# A nanobody against a Jannaschia DUF4387 protein

The surface this nanobody covered on its target, a DUF4387 domain-containing protein from Jannaschia, included a largely hydrophobic loop, the acid-bearing helices on either side of it, and the end of the chain. All structures and binding effects here were computed, so experiments might tell a different story.

Target sequence: MSELGQIVERIRSKNAGPFWITIDIFCNADGYERVVVIPTEVFAERLRASGLKRFDLPELNVVKISLPRPQIQGSARDRDMHGAALANVLTGMPVL

Starting nanobody: QVQLQESGGGLVQPGGSLRLSCAASGSIRPIQYAGWYRQAPGKQREPVAISSNRGRTLYAEPVKGRFTISRDNAQNKVYLQMNSLKPEDTAVYYCWLQEAGSTRSSWGQGTQVTVSS

Predicted structure:
């Protein structure tokens, strides 16, 4: 079983304002076909997230995931590190 | 809304075969992706086989060469032919599909497959 991080070109997470985190999964053409078939619910379960939105961008070979920011005690830096941790959680996802 | 119903599970001896069926009904748009997941006791749900709308099939490594996914678009059915079954294949098998133009999935209730002497 391959892991998501082994088959994609890049996973980027960033804050989208104070209330949202956006994760972009950048693929080549083969990787996109393997990633796009992952159900949205499987991403949500992996991220332990509710309210997840998903956008499949086949012309760019990108799957985009947006989720509400969890409430995090601490500084803005702590919130930024939490977003990076979410991208790392995705890198270990099993992929066919 | 699409409703999925699995059938064909049961008890089988090691080395045996089963064919799972998944019937899709309700307000059905063209199916973009369809597949099978399984969950063994105490484990997380894992993908088994997925059929894409471009004719590509993807299989988990432990089932390659033993399992075959297929679709009957005229009857809105998805199948999983399972050959050379092993005790490790014991799980509840779930049908899954995603309609074209949707990012939301439909899941079946699951059918039990038990491989044991």
């Amino acid at each position: 079983m391959s892991e998501l991080g082994q088959i994609v070109e890049r996973i980027r997470s960033k804050n989208a304002g104070p209330f949202w985190i956006t994760i972009d999964i950048f693929c080549n053409a083969d990787g996109y076909e393997r990633v796009v078939v992952i159900p949205t619910e499987v991403f949500a379960e992996r991220l332990r997230a509710s309210g997840l939105k998903r956008f499949d961008l086949p012309e760019l070979n990108v799957v985009k995931i947006s989720l509400p920011r969890p409430q995090i005690q601490g500084s803005a830096r702590d919130r930024d590190m939490h977003g990076a941790a979410l991208a790392n959680v995705l890198t270990g996802m099993p992929v066919l | 809304q699409v409703q999925l119903q699995e059938s064909g599970g049961g008890l089988v001896q090691p080395g045996g075969s089963l064919r799972l069926s998944c019937a899709a009904s309700g307000s059905i748009r063209p199916i973009q992706y369809a597949g099978w997941y399984r969950q063994a006791p105490g484990k997380q749900r894992e993908p088994v086989a997925i059929s894409s709308n471009r004719g590509r099939t993807l299989y988990a490594e432990p089932v390659k060469g033993r399992f075959t996914i297929s679709r009957d678009n005229a009857q809105n059915k998805v199948y999983l032919q399972m050959n050379s079954l092993k005790p490790e294949d014991t799980a509840v098998y779930y049908c899954w599909l995603q309609e074209a133009g949707s990012t939301r999935s439909s899941w079946g209730q699951g059918t039990q497959v038990t491989v044991s002497s």

Residues are numbered sequentially along each chain, without an antibody numbering scheme. Every substitution was made in the binder, on the best design so far.

## CDR2 and the target's E33, V37 and L96

The mutant with S52→I and R54→A was predicted to bind better and became the best design so far. S52 had made no lasting contact, whereas isoleucine lay against the target's E33 and V37. The binder's R54 gave up a salt bridge to target E33, and its R56 lost one to target D30. Hydrophobic packing may have outweighed these ion pairs, though neither substitution was tested alone.

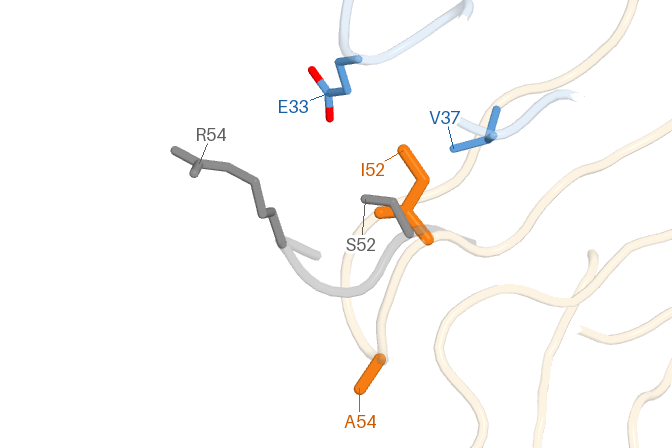
S52→I and R54→A near target E33 and V37, with old side chains gray, new ones orange and target residues blue. In every panel, a dashed line is a polar contact in that particular model; the text counts only contacts that most of the models share.

L58→W ranked far worse. Leucine had rested against the target's R34 and L96, and with tryptophan the binder could not be placed reliably. The large ring probably did not fit there.

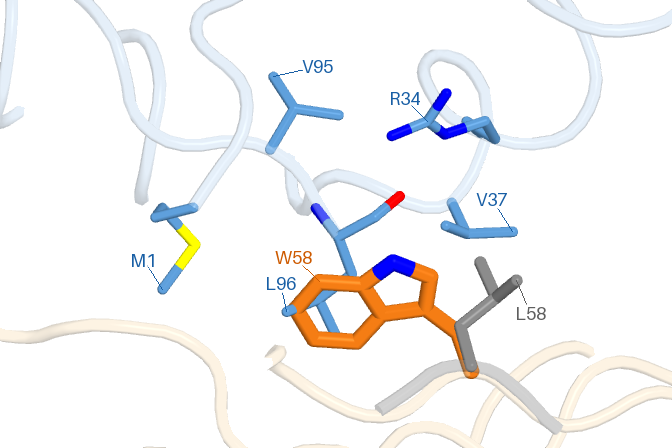
L58→W, laid onto the earlier design's pose, near target R34, V37 and L96.

## CDR1, CDR3 and the target's V36 to E41

Together, Y33→A and S105→R were predicted to impair binding. Alanine kept the tyrosine's contact with target V37 but not with V36. Arginine traded the serine's backbone hydrogen bond to target E41 for a bond to the V36 backbone, and brought positive charge close to the target's R54. Binder T103 also lost its backbone bond to target T40, and new salt bridges elsewhere evidently did not compensate.

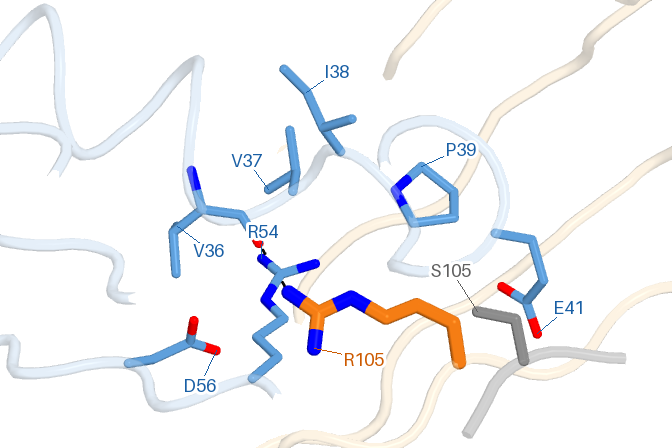
S105→R among target V36, P39, E41 and R54.

R104→H left predicted binding about the same and was not kept. Both side chains only grazed the target's E41, so the arginine had apparently contributed little.

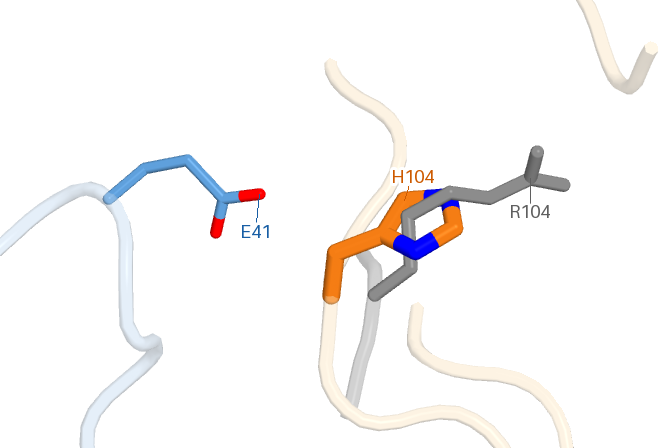
R104→H beside target E41.

Combining Y33→R, I50→L and S105→P gave a mutant that ranked worse. R33 formed a salt bridge with target E33 but left V36, and L50 kept target L96 but lost V37. Proline, which has no backbone NH, touched target P39 and lacked the bond to E41, while the binder's T103 lost its bond to T40. Any of these losses could have mattered.

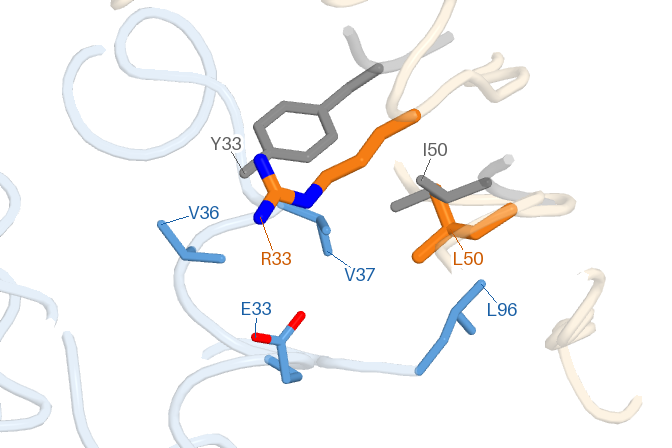
Y33→R and I50→L near target E33, V36, V37 and L96.

With R104→Q and S105→G, the ranking hardly moved, and the mutant was set aside. Neither new residue engaged the target steadily, and the backbone bonds to target T40 and E41 disappeared. Salt bridges gained by binder R45 and R56, to target E45 and D30, may have offset this.

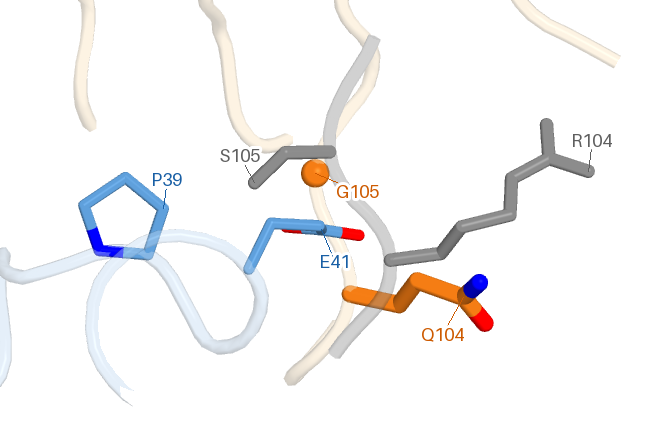
S105→G and R104→Q near target P39 and E41.

R104→W was predicted to improve binding and was carried forward. Where arginine had merely brushed target E41, the indole ring lay across T40, E41, A44 and L52. A broad aromatic face can cover both nonpolar side chains and the carbon portions of polar ones, which likely explains the gain. Binder R45 also formed a salt bridge with target E45.

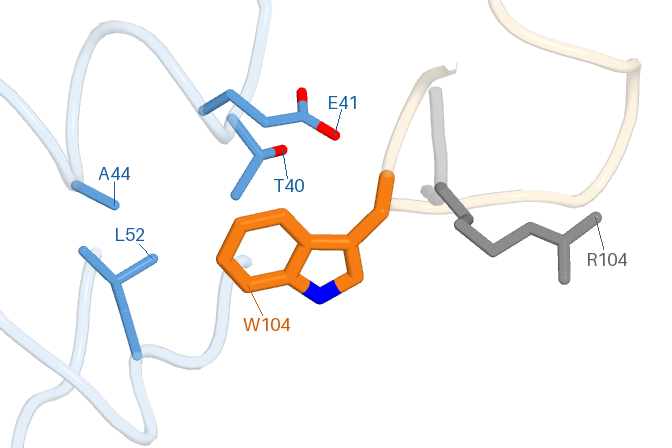
R104→W against target T40, E41, A44 and L52.

## The residues around the target's P39

The W96→E mutant was predicted to bind far worse. Glutamate still reached the target's P39, but it replaced an aromatic ring, a good partner for proline, with a charge that is probably costly to bury. Binder W104 also lost target A44, and S105 lost a hydrogen bond to E41.

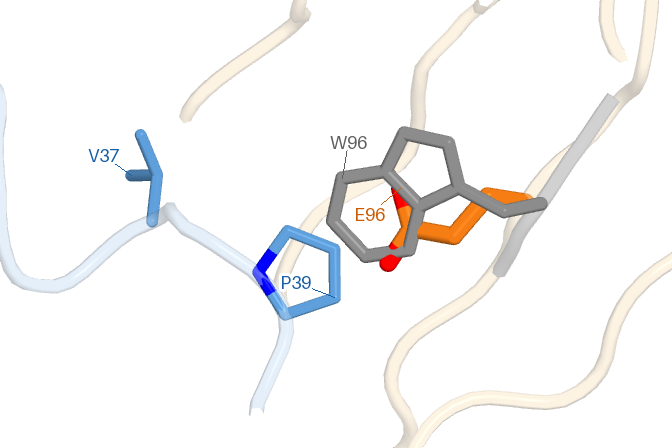
W96→E near target V37 and P39.

Pairing Y33→F with S105→H ranked far worse. Phenylalanine kept target V37 and added V36, while histidine pressed against P39 and T40 and hydrogen-bonded to T40 and E41. Yet the serine's backbone bond to E41 was gone, as were contacts from binder Q44, P47 and T103. The larger residue at 105 may have displaced the binder, although the pair's effects cannot be separated.

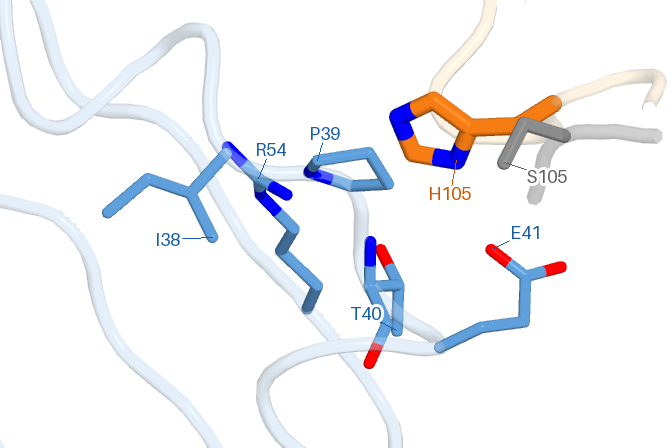
S105→H near target P39, T40, E41 and R54.

W96→L was predicted to impair binding. Leucine touched target P39 and E41, but the binder's T103 lost its hold on T40 and R54, and W104 shifted from E41 to P39. Hydrophobicity alone seemed insufficient, suggesting that the tryptophan's size and flat shape helped seat CDR3.

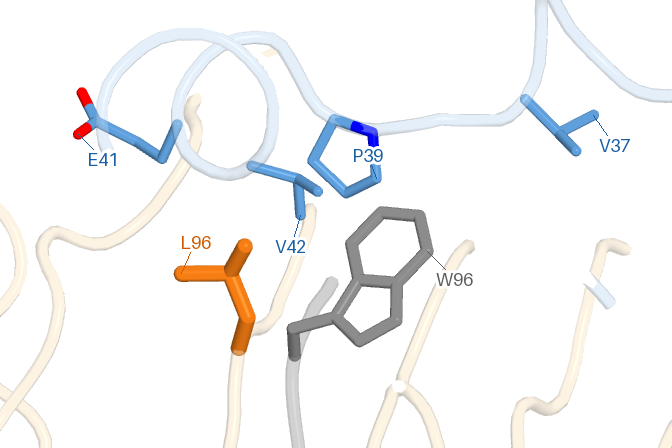
W96→L near target V37, P39, E41 and V42.

On its own, S105→D ranked far worse. Serine had hydrogen-bonded to target E41 through both backbone and side chain. Aspartate instead bonded to the backbone of T40 and E41, and binder W104 came away from both residues. Extra bulk and a negative charge beside a glutamate are plausible causes.

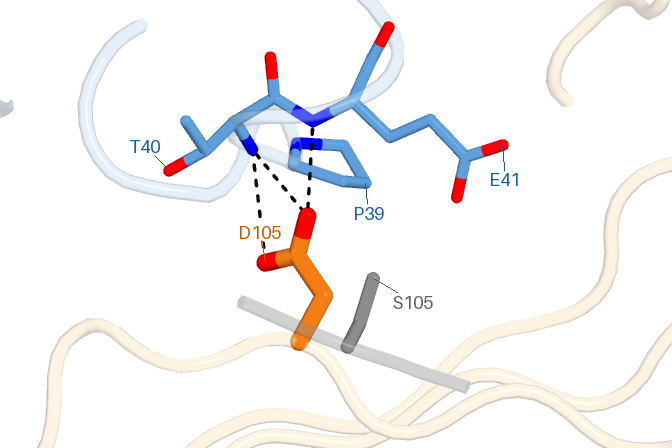
S105→D beside target P39, T40 and E41.

A mutant carrying Y33→F, T103→L and S105→Y was predicted to bind far worse. F33 added target V36, but L103 lost the threonine's contacts with T40 and R54, and Y105 met P39 without bonding to E41. Binder W104 again left T40 and E41. This fitted crowding at 105, without isolating it.

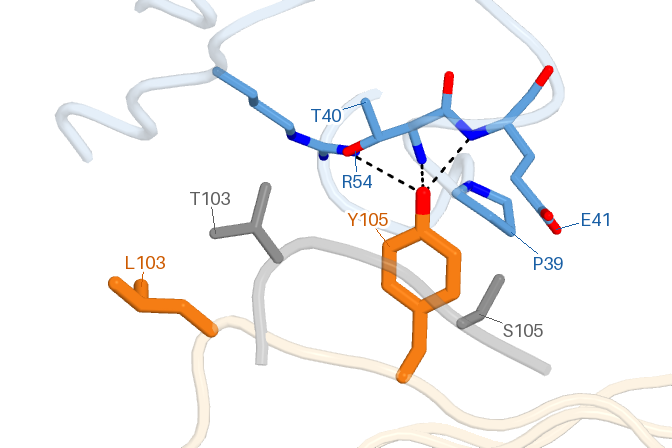
S105→Y and T103→L near target P39, T40, E41 and R54.

## The flanks of the interface, from CDR2 to CDR3

R56→I, L58→G and S105→D together ranked far worse, and no dependable binding pose emerged. R56 had only skimmed target E33, while L58 had covered target L96 and S105 had bonded to E41. The aspartate had already been very damaging alone, so the cost of the other substitutions is unknown.

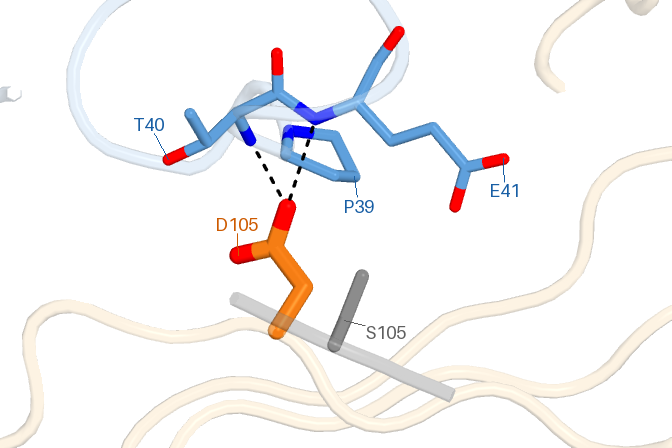
S105→D near target P39, T40 and E41.

The combination of Y33→L, A54→R and Y59→L was predicted to bind better and became the best design so far. L33 kept target V37, the restored R54 made no stable contact, and residue 59 remained at the fringe of target L96. These contacts do not explain the gain. The binder may have settled differently, since its E46, P47 and T103 gained packing with target P94, V95 and T40, respectively.

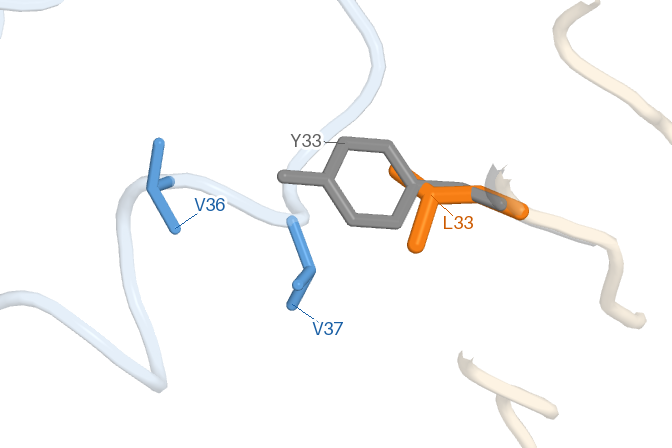
Y33→L beside target V36 and V37.

S105→A made little difference to predicted binding and was not adopted. Alanine lost the side-chain hydrogen bond to target E41 but kept the backbone one. Small size thus seemed to matter more here than the hydroxyl.

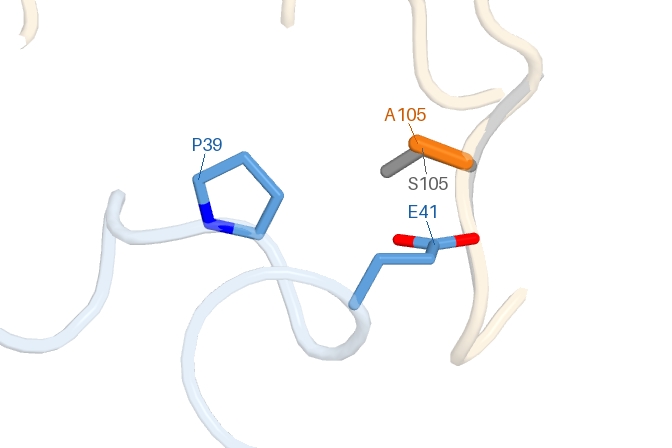
S105→A near target P39 and E41.

The T103→Q mutant ranked about level, so threonine stayed. Glutamine preserved the backbone bond to target T40 and the contact with target R54. It exchanged packing on T40 for a hydrogen bond to the R54 backbone, apparently an even trade.

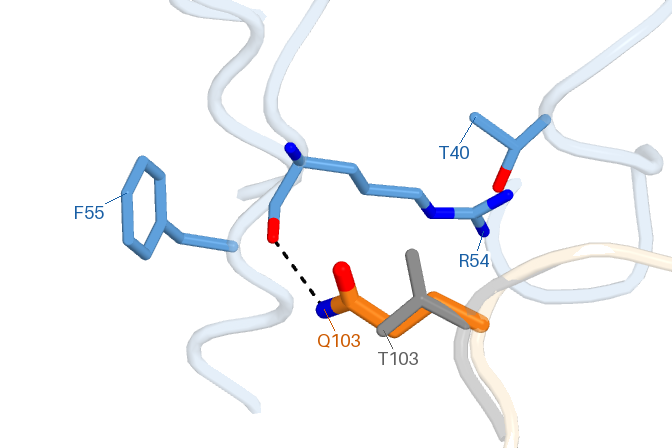
T103→Q near target T40, R54 and F55.

Introducing L33→F, L59→Y and T103→I was predicted to impair binding. F33 added target V36, and Y59 remained marginal. I103 kept the backbone bond to T40 but packed toward target K53 and R54. Binder E46 lost target P94 and W104 lost A44, which may account for the decline, though no one substitution can be blamed.

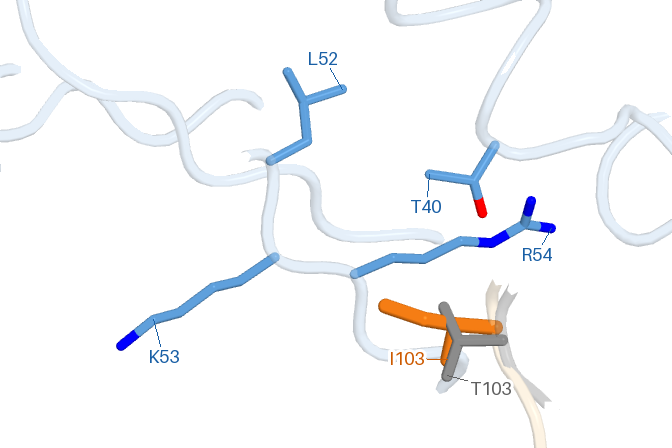
T103→I near target T40, L52, K53 and R54.

P30→G with A100→Y left the ranking essentially unchanged and was not retained. Neither position held a steady contact before or after, and the loss of some framework packing on target P94 and V95 had no clear cost.

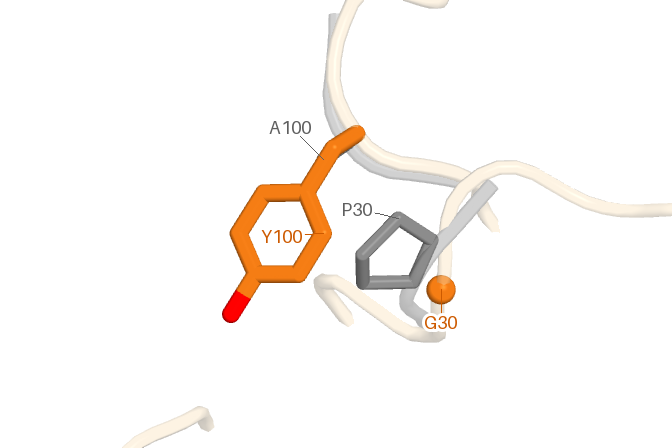
P30→G and A100→Y, with no target residue close enough to be drawn.

## The whole interface

The best design overall carried Y33→L, S52→I, Y59→L and R104→W, with position 54 back to arginine. It was predicted to bind far better than the starting nanobody, and its interface was modelled with confidence.

Final nanobody: QVQLQESGGGLVQPGGSLRLSCAASGSIRPIQLAGWYRQAPGKQREPVAISINRGRTLLAEPVKGRFTISRDNAQNKVYLQMNSLKPEDTAVYYCWLQEAGSTWSSWGQGTQVTVSS

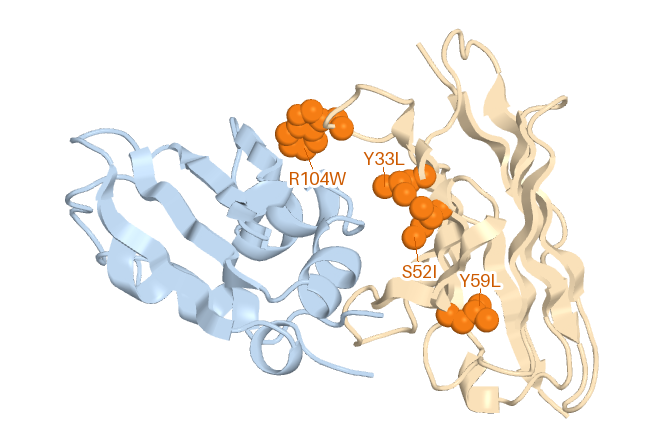
The final complex, with the target pale blue, the binder pale orange and side chains that differ from the start as orange spheres.

The predictions favor nonpolar cover for this target's hydrophobic residues. Binder L33, I50 and I52 gathered around target V37, while P47, I50 and L58 met target L96. The binder's aromatic Y37, W96 and W107 surrounded target P39. The clearest individual gain came from tryptophan at 104, spanning the target's T40, E41, A44 and L52.

Beside that ring, the predictions favor a small residue at 105, serine or alanine, with a backbone bond to target E41. Threonine or glutamine suited 103, where the backbone bonded to target T40.

They argue against bulky or charged residues at 105, tryptophan at 58, and replacing W96 with leucine or, especially, glutamate. Phenylalanine at 33 appeared only in poorer mutants, but never alone. Extra salt bridges to the target's acidic residues were no reliable route to better predicted binding.